A phenylalanine sits in a loop beside an exposed strand of the Imm50 family immunity protein from Rossellomorea marisflavi. A 77-residue minibinder is modelled against this site. Every structure and binding effect described here is a computational prediction, not a measurement.

Target: MVNTNRLMNPQAITGIFGRMPLFKGSQLLTLQMKRDGPSLYIQIGTKETVEKKPLRWDEWDIVYIEISFWGGKDLKIQSFGTFNAIEQFKIEDGEESAFINIQCSNGMAISCLLDWARVERITPGLIGGL

Starting binder: SLILTLKSEKSGVSIEIESGDTDFLESLASDVLKLAADEDIKNKVIVKGGKLYIYMEDSPNFDEKFEKVLKFVQENL

Predicted complex (target, then binder):
Amino acid sequence: MVNTNRLMNPQAITGIFGRMPLFKGSQLLTLQMKRDGPSLYIQIGTKETVEKKPLRWDEWDIVYIEISFWGGKDLKIQSFGTFNAIEQFKIEDGEESAFINIQCSNGMAISCLLDWARVERITPGLIGGL
Amino acid sequence: SLILTLKSEKSGVSIEIESGDTDFLESLASDVLKLAADEDIKNKVIVKGGKLYIYMEDSPNFDEKFEKVLKFVQENL
């Protein structure tokens, strides 16, 4: 469950999908770590049904969602692979910090403490049709 | 100033390291190539435009071999 208390711009996701997706079955495609700026950044590819199509979207069979995480501590990454299918994606709010945990069916896992998250971009993509 | 990116690709995984320190990137690239040769790990390594790119194709024992490369990179950042 993605708790939105520490997620900035959650309406960018919910405005398109009608609710906050659970992300089960979506792909974790990109993971980025910085010492300056967001501590962790992820790109997820989801095939969740779009409820309200943005005006400029034409054709797509996947939607890319990019989220940044700031003030990260105790980052742990395990078994990043060629196909990271999400089984569980949690952002849990705590008293001092939030906790992110992503578990994938291939054994890939991420955990991290963080101050806050931000929805950065949502873009359509085409992986089928070739 | 230091960015580490992992990308899940169609037939492999890429590791990208971005730094303003070009000598560091070249040294790390050389060390990764040496590790790959010593461990019989097939990869492609390119340093261009302030980035080190390491690409590993999916193959038998990929998980074990990729973890070795990733661990080495992380320990040398």
């Amino acid at each position: 469950m993605v708790n939105t208390n520490r997620l900035m711009n959650p309406q960018a996701i919910t405005g398109i999908f009608g609710r906050m997706p659970l992300f089960k079955g979506s792909q974790l495609l990109t993971l980025q770590m910085k010492r300056d700026g967001p501590s962790l950044y992820i790109q997820i590819g989801t095939k969740e049904t779009v409820e309200k199509k943005p005006l400029r979207w034409d054709e797509w069979d996947i939607v890319y969602i990019e989220i940044s995480f700031w003030g990260g501590k105790d980052l742990k990454i395990q078994s990043f692979g060629t196909f990271n299918a999400i089984e569980q994606f949690k952002i849990e709010d705590g008293e001092e910090s939030a906790f992110i945990n992503i578990q994938c069916s291939n054994g890939m896992a991420i955990s991290c403490l963080l101050d806050w998250a931000r929805v950065e971009r949502i873009t359509p993509g085409l992986i089928g049709g070739l | 100033s230091l960015i580490l990116t992992l990308k899940s690709e169609k037939s492999g995984v890429s590791i990208e390291i971005e730094s303003g320190d070009t000598d560091f990137l070249e040294s790390l690239a050389s060390d990764v190539l040496k590790l790959a040769a010593d461990e019989d790990i097939k990869n492609k390594v390119i340093v261009k435009g302030g980035k080190l790119y390491i690409y590993m194709e999916d193959s038998p024992n990929f998980d074990e071999k990729f973890e070795k490369v990733l661990k080495f990179v992380q320990e040398n950042l």

The binder's first strand pairs with the target's strand through backbone hydrogen bonds to L29, L31 and M33. Binder L6, S8, V13 and F66 surround that phenylalanine, target F80. Each variant is built on the baseline, the best design so far.

The first variant swaps S to A at position 8 and K to Q at position 71. Binder S8 hydrogen-bonds to the backbone of target G81 and T82, while K71 has no lasting contact. The variant looks like neither a better nor a worse predicted binder, so the baseline stays. A8 rests against target L29, F80 and T82, perhaps offsetting the lost hydroxyl, and Q71 stays clear of the target.

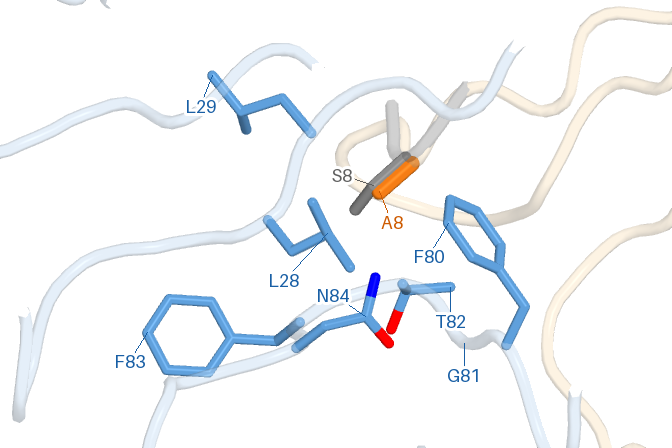
S to A at position 8 near target L29, F80 and T82, with the old side chain gray, the new one orange and the target blue. Here and below, any dashes link polar atoms that lie close in one sampled model; the text follows the consensus of the predictions, so the two can differ.

Next come S to R at position 1, I to R at position 3 and S to H at position 8. Binder S1 bonds to target D36, I3 lies against Q32 and K34, and S8 sits beneath the F80 loop. The predicted effect is strongly unfavorable, and no reliable complex emerges. Histidine may crowd the loop, or R3 may repel target K34.

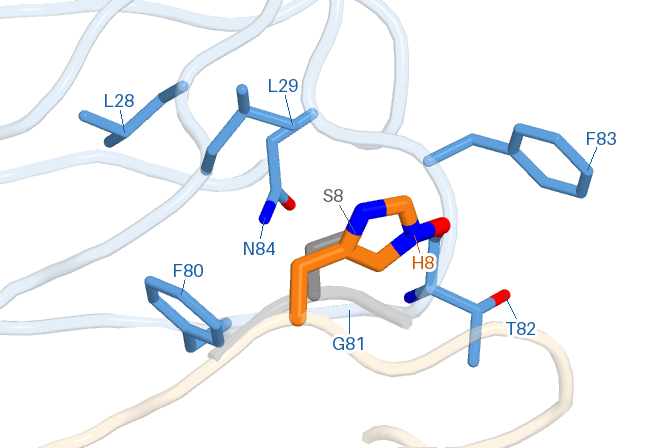
S to H at position 8, beside target L29, F80 and T82.

Another variant swaps E to R at position 9, V to L at position 13 and E to Q at position 67. Binder E9 grazes target T82, V13 meets F80, G81 and T82, and E67 bonds to the S79 backbone. Predicted affinity comes out behind the baseline. R9 and L13 keep similar contacts, but Q67 loses the bond and binder D58 leaves T82, suggesting a poorer fit along the loop.

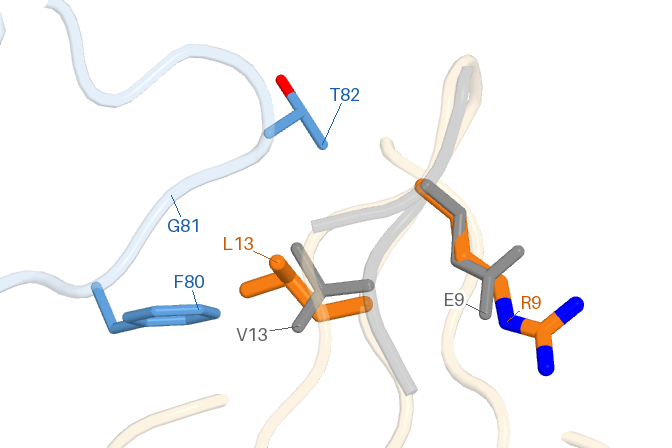
V to L at position 13 and E to R at position 9, with target F80, G81 and T82.

Now L to F at position 6 joins F to Y at position 62. Binder L6 touches target L31 and F80, and F62 touches T82. The model gives no gain and no loss. F6 also reaches target M33 and Y62 bonds to the F80 backbone, but binder S8 loses its packing with F80, so the changes may cancel.

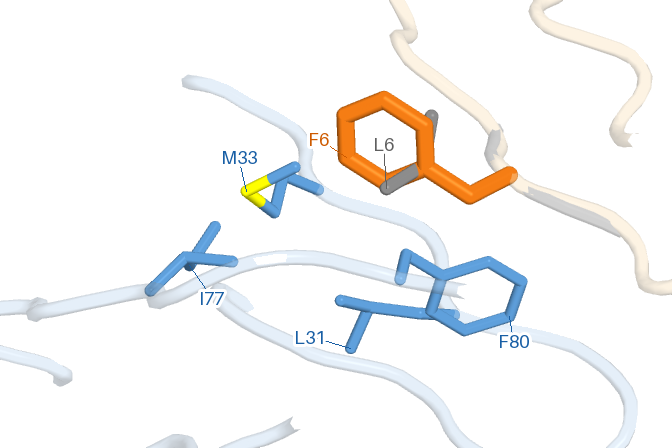
L to F at position 6, among target L31, M33, I77 and F80.

The next swaps are L to F at position 4, S to A at position 8 and S to N at position 11. Binder L4 lies against target M33, S8 bonds to the loop, and S11 has no stable partner. This looks like a better predicted binder and becomes the baseline. F4 keeps M33, A8 meets F80 and T82, and N11 brushes T82. An aromatic ring plausibly suits methionine, though no swap is isolated.

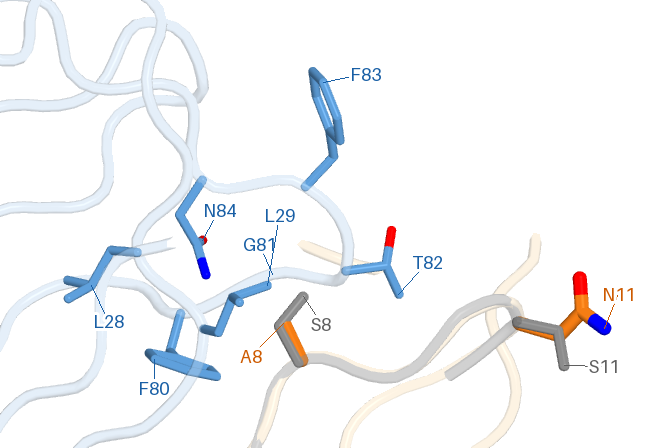
S to A at position 8 and S to N at position 11, near target F80, T82 and N84.

Then come F to L at position 4, T to E at position 5 and G to P at position 12. Binder F4 touches target M33, T5 hydrogen-bonds to Q32, and G12 skims T82. The computed effect is very unfavorable, with no dependable pose. Since leucine works in the starting model, the likelier culprits are glutamate and proline, which can distort a strand.

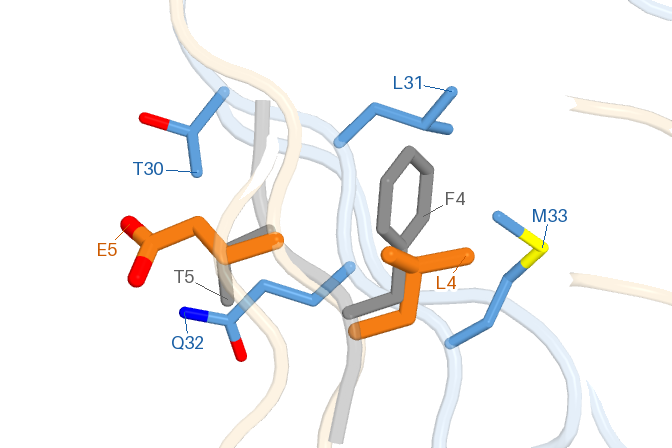
F to L at position 4 and T to E at position 5, opposite target Q32 and M33.

A single swap, K to R at position 7, changes the residue lying against target T30. Predicted affinity comes out even, and the baseline stands. R7 keeps that contact, so either long, basic side chain seems to serve.

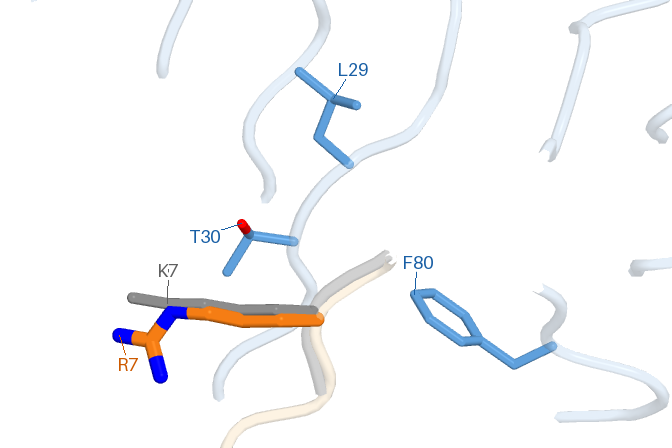
K to R at position 7, beside target T30.

With S to N at position 1, the swap falls on a residue hydrogen-bonded to target D36. No gain or loss is predicted. N1 keeps the bond and leans on target R35 and D36, but extra contact at a chain end apparently adds little.

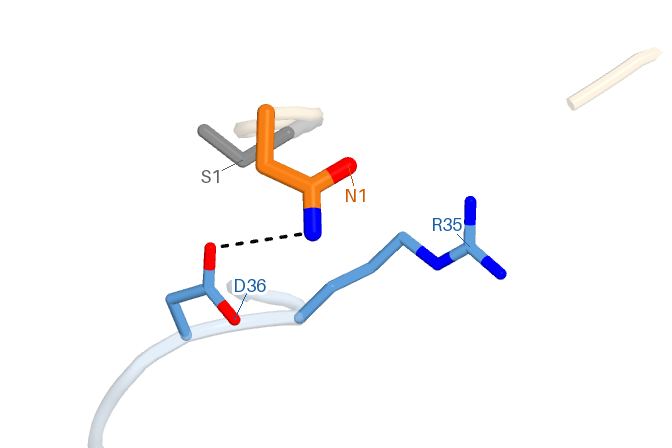
S to N at position 1, with target R35 and D36.

Now K to R at position 7 is paired with K to Q at position 71. Binder K7 touches target T30, while K71 has no persistent contact. The pair looks like a better binder in the model and is carried forward. Q71 bonds to the backbone of target I77, which binder L6 now also touches. Since R7 alone is neutral, glutamine probably makes the difference, though only in context: the first variant has Q71 without this bond or any gain.

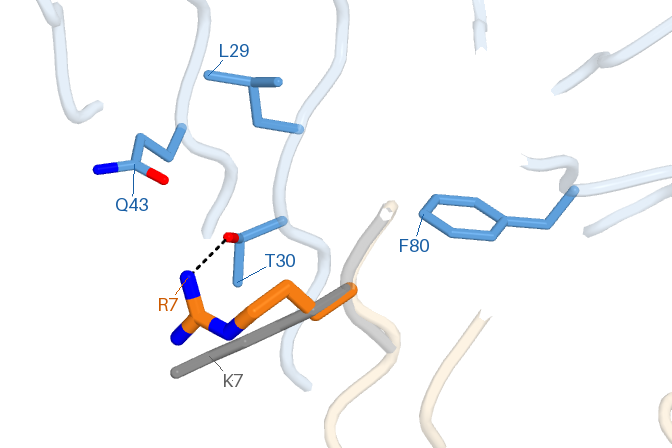
K to R at position 7, near target L29, T30 and Q43.

The following variant swaps L to F at position 2, V to I at position 13 and E to L at position 67. Binder L2 pairs with target R35, V13 meets the F80 loop, and E67 bonds to the S79 backbone. The predicted effect is unfavorable. F2 and I13 keep their partners, but L67 cannot form that bond, and binder L6 and Q71 lose their contacts with target I77. The helix may sit less well.

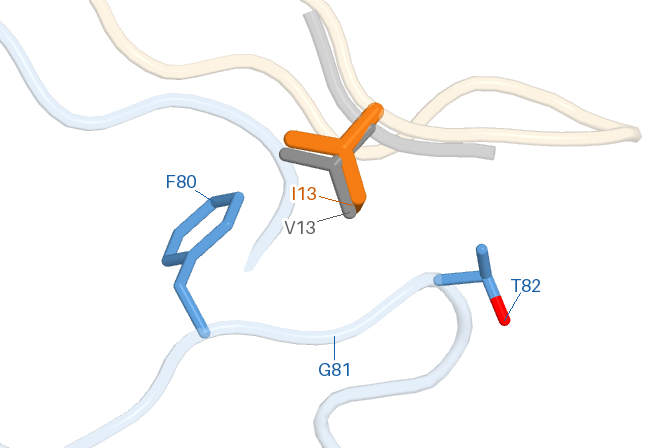
V to I at position 13, against target F80, G81 and T82.

Next are F to W at position 4 and L to F at position 6. Binder F4 touches target M33, and L6 touches L31, I77 and F80. Computed affinity comes out behind. Strand pairing survives, but F6 misses I77 and binder Q71 loses its bond there. As F6 is tolerated in an earlier design, the trouble may be tryptophan or the combined bulk.

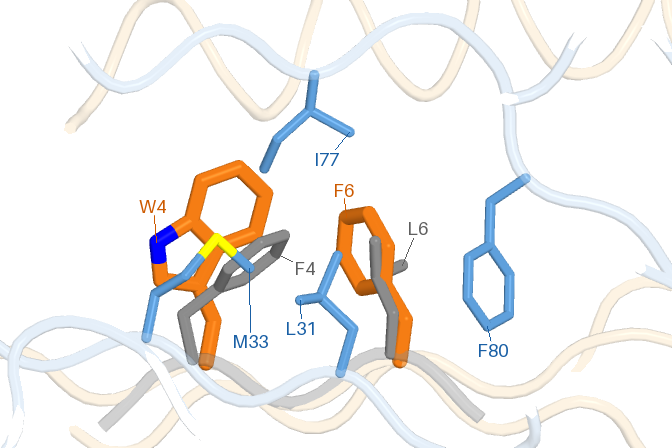
L to F at position 6 and F to W at position 4, with target L31, M33, I77 and F80.

Another variant swaps L to I at position 6, R to L at position 7 and V to H at position 13. Binder L6 and V13 both touch target F80, and R7 touches T30. It is dropped, with far worse predicted binding and no trustworthy pose. Reshaping two neighbors of F80 may spoil the fit, but there are no contacts to check.

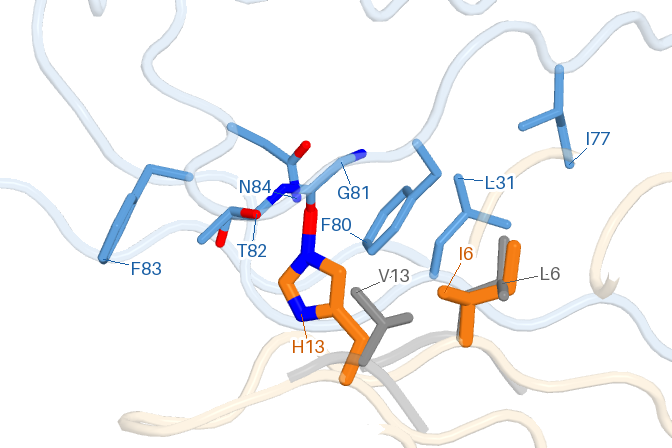
L to I at position 6 and V to H at position 13, around target F80.

Then come T to D at position 5, F to A at position 62 and L to Y at position 70. Binder T5 bonds to and lies against target Q32, F62 grazes T82, and L70 skims I77, S79 and F80. This looks like a much worse predicted binder. D5 keeps only the bond, A62 loses touch, and Y70 gains packing and hydrogen bonds at the loop. These contacts hardly explain the result; aspartate's poor fit to strands or a cavity left by F62 might.

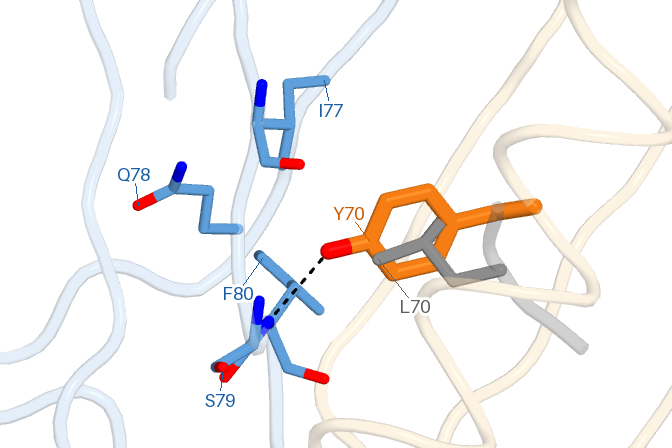
L to Y at position 70, beside target I77, S79 and F80.

The next variant combines L to E at position 2, T to F at position 5 and L to Y at position 70. Binder L2 pairs with target R35, T5 bonds to Q32, and L70 lightly touches the F80 region. The predicted effect is strongly unfavorable. E2 and F5 lose those hydrogen bonds, and Y70 meets target I77 while binder L6 and Q71 lose their contacts with it. Tyrosine may be wedging the interface apart.

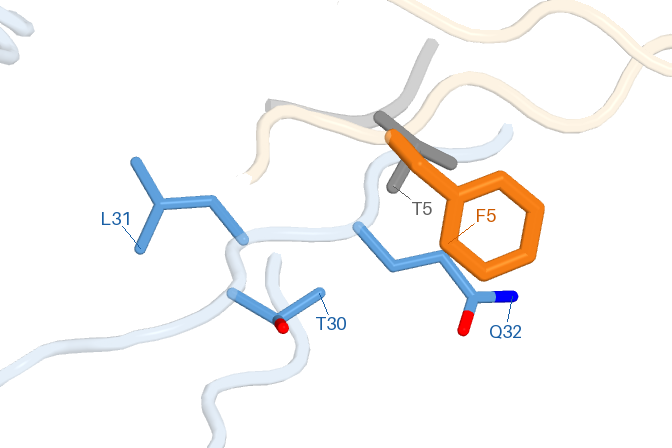
T to F at position 5, opposite target T30, L31 and Q32.

Now L to D at position 6 accompanies F to Y at position 62. Binder L6 sits among target L31, I77 and F80, and F62 brushes T82. Predicted affinity comes out far behind, without a credible pose. Y62 is tolerated in an earlier variant, so the likely cause is burying a charge in this hydrophobic patch.

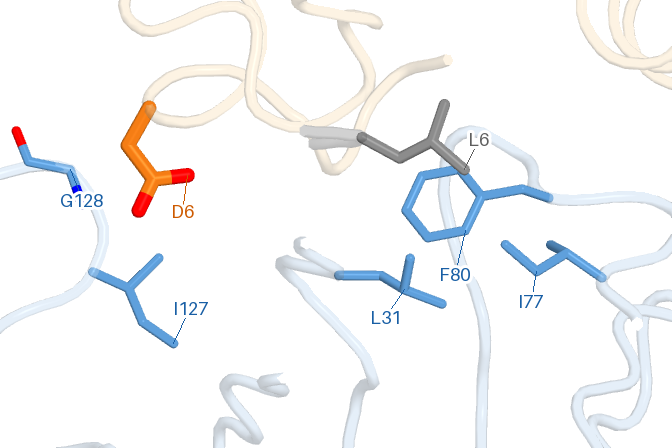
L to D at position 6, overlaid on the earlier design's pose near target L31, I77 and F80.

The swap of Q to L at position 74 replaces a residue that touches target I77 and bonds to its backbone. This variant is kept as the baseline, with better predicted binding. L74 retains the packing without the bond, and binder F4 reaches target L31, although L6 gives up L31 and I77 packing. A nonpolar partner for isoleucine seems worth more here than the hydrogen bond.

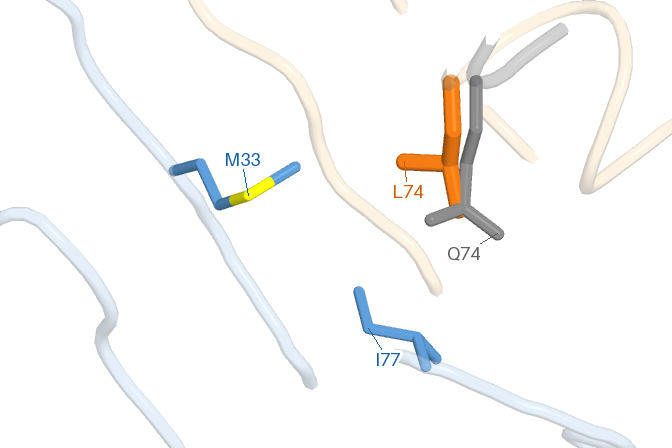
Q to L at position 74, with target M33 and I77.

Another variant swaps I to A at position 3 and L to S at position 74. Binder I3 spans target Q32 and K34, and L74 touches I77. It looks like a worse predicted binder. A3 reaches only K34, S74 loses contact, and binder Q71 loses its bond to I77. Both side chains are probably too short.

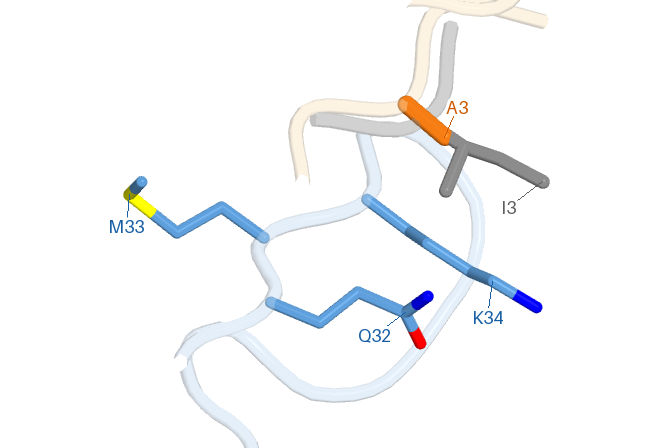
I to A at position 3, beside target Q32 and K34.

The best design is therefore the variant that introduces L74, predicted to bind far better than the start. It carries F4, R7, A8, N11, Q71 and L74.

Final binder: SLIFTLRAEKNGVSIEIESGDTDFLESLASDVLKLAADEDIKNKVIVKGGKLYIYMEDSPNFDEKFEKVLQFVLENL

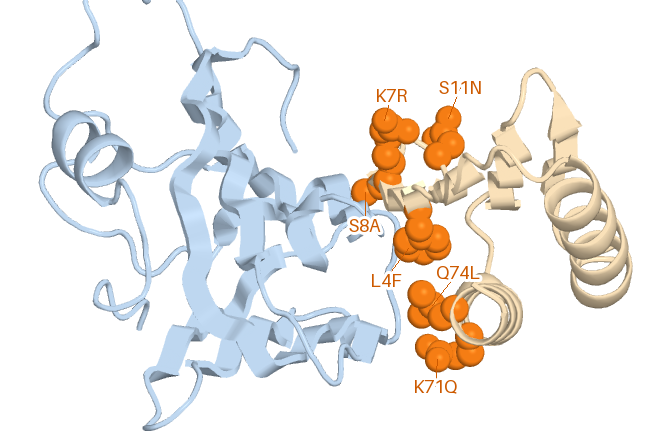
The final complex, target pale blue and binder pale orange, with side chains that differ from the start as orange spheres.

The predictions favor a binder strand whose positions 2, 4, 6 and 8 pair with the backbone of target R35, M33, L31 and L29. Its side chains should be hydrophobic toward M33 and F80, with phenylalanine at 4, leucine at 6 and small residues at 8 and 13. On the other face, isoleucine at 3, threonine at 5 and a long basic residue at 7 suit target K34, Q32 and T30. From the helix, leucine at 74 covers target I77, while glutamine at 71 and glutamate at 67 bond to exposed target backbone.

The predictions disfavor charge at 6, acidic residues at 5, proline at 12, added bulk at 13 or 70, and trimming at 3 or 74. These warnings come from combined swaps, so the blame on any one position remains an inference.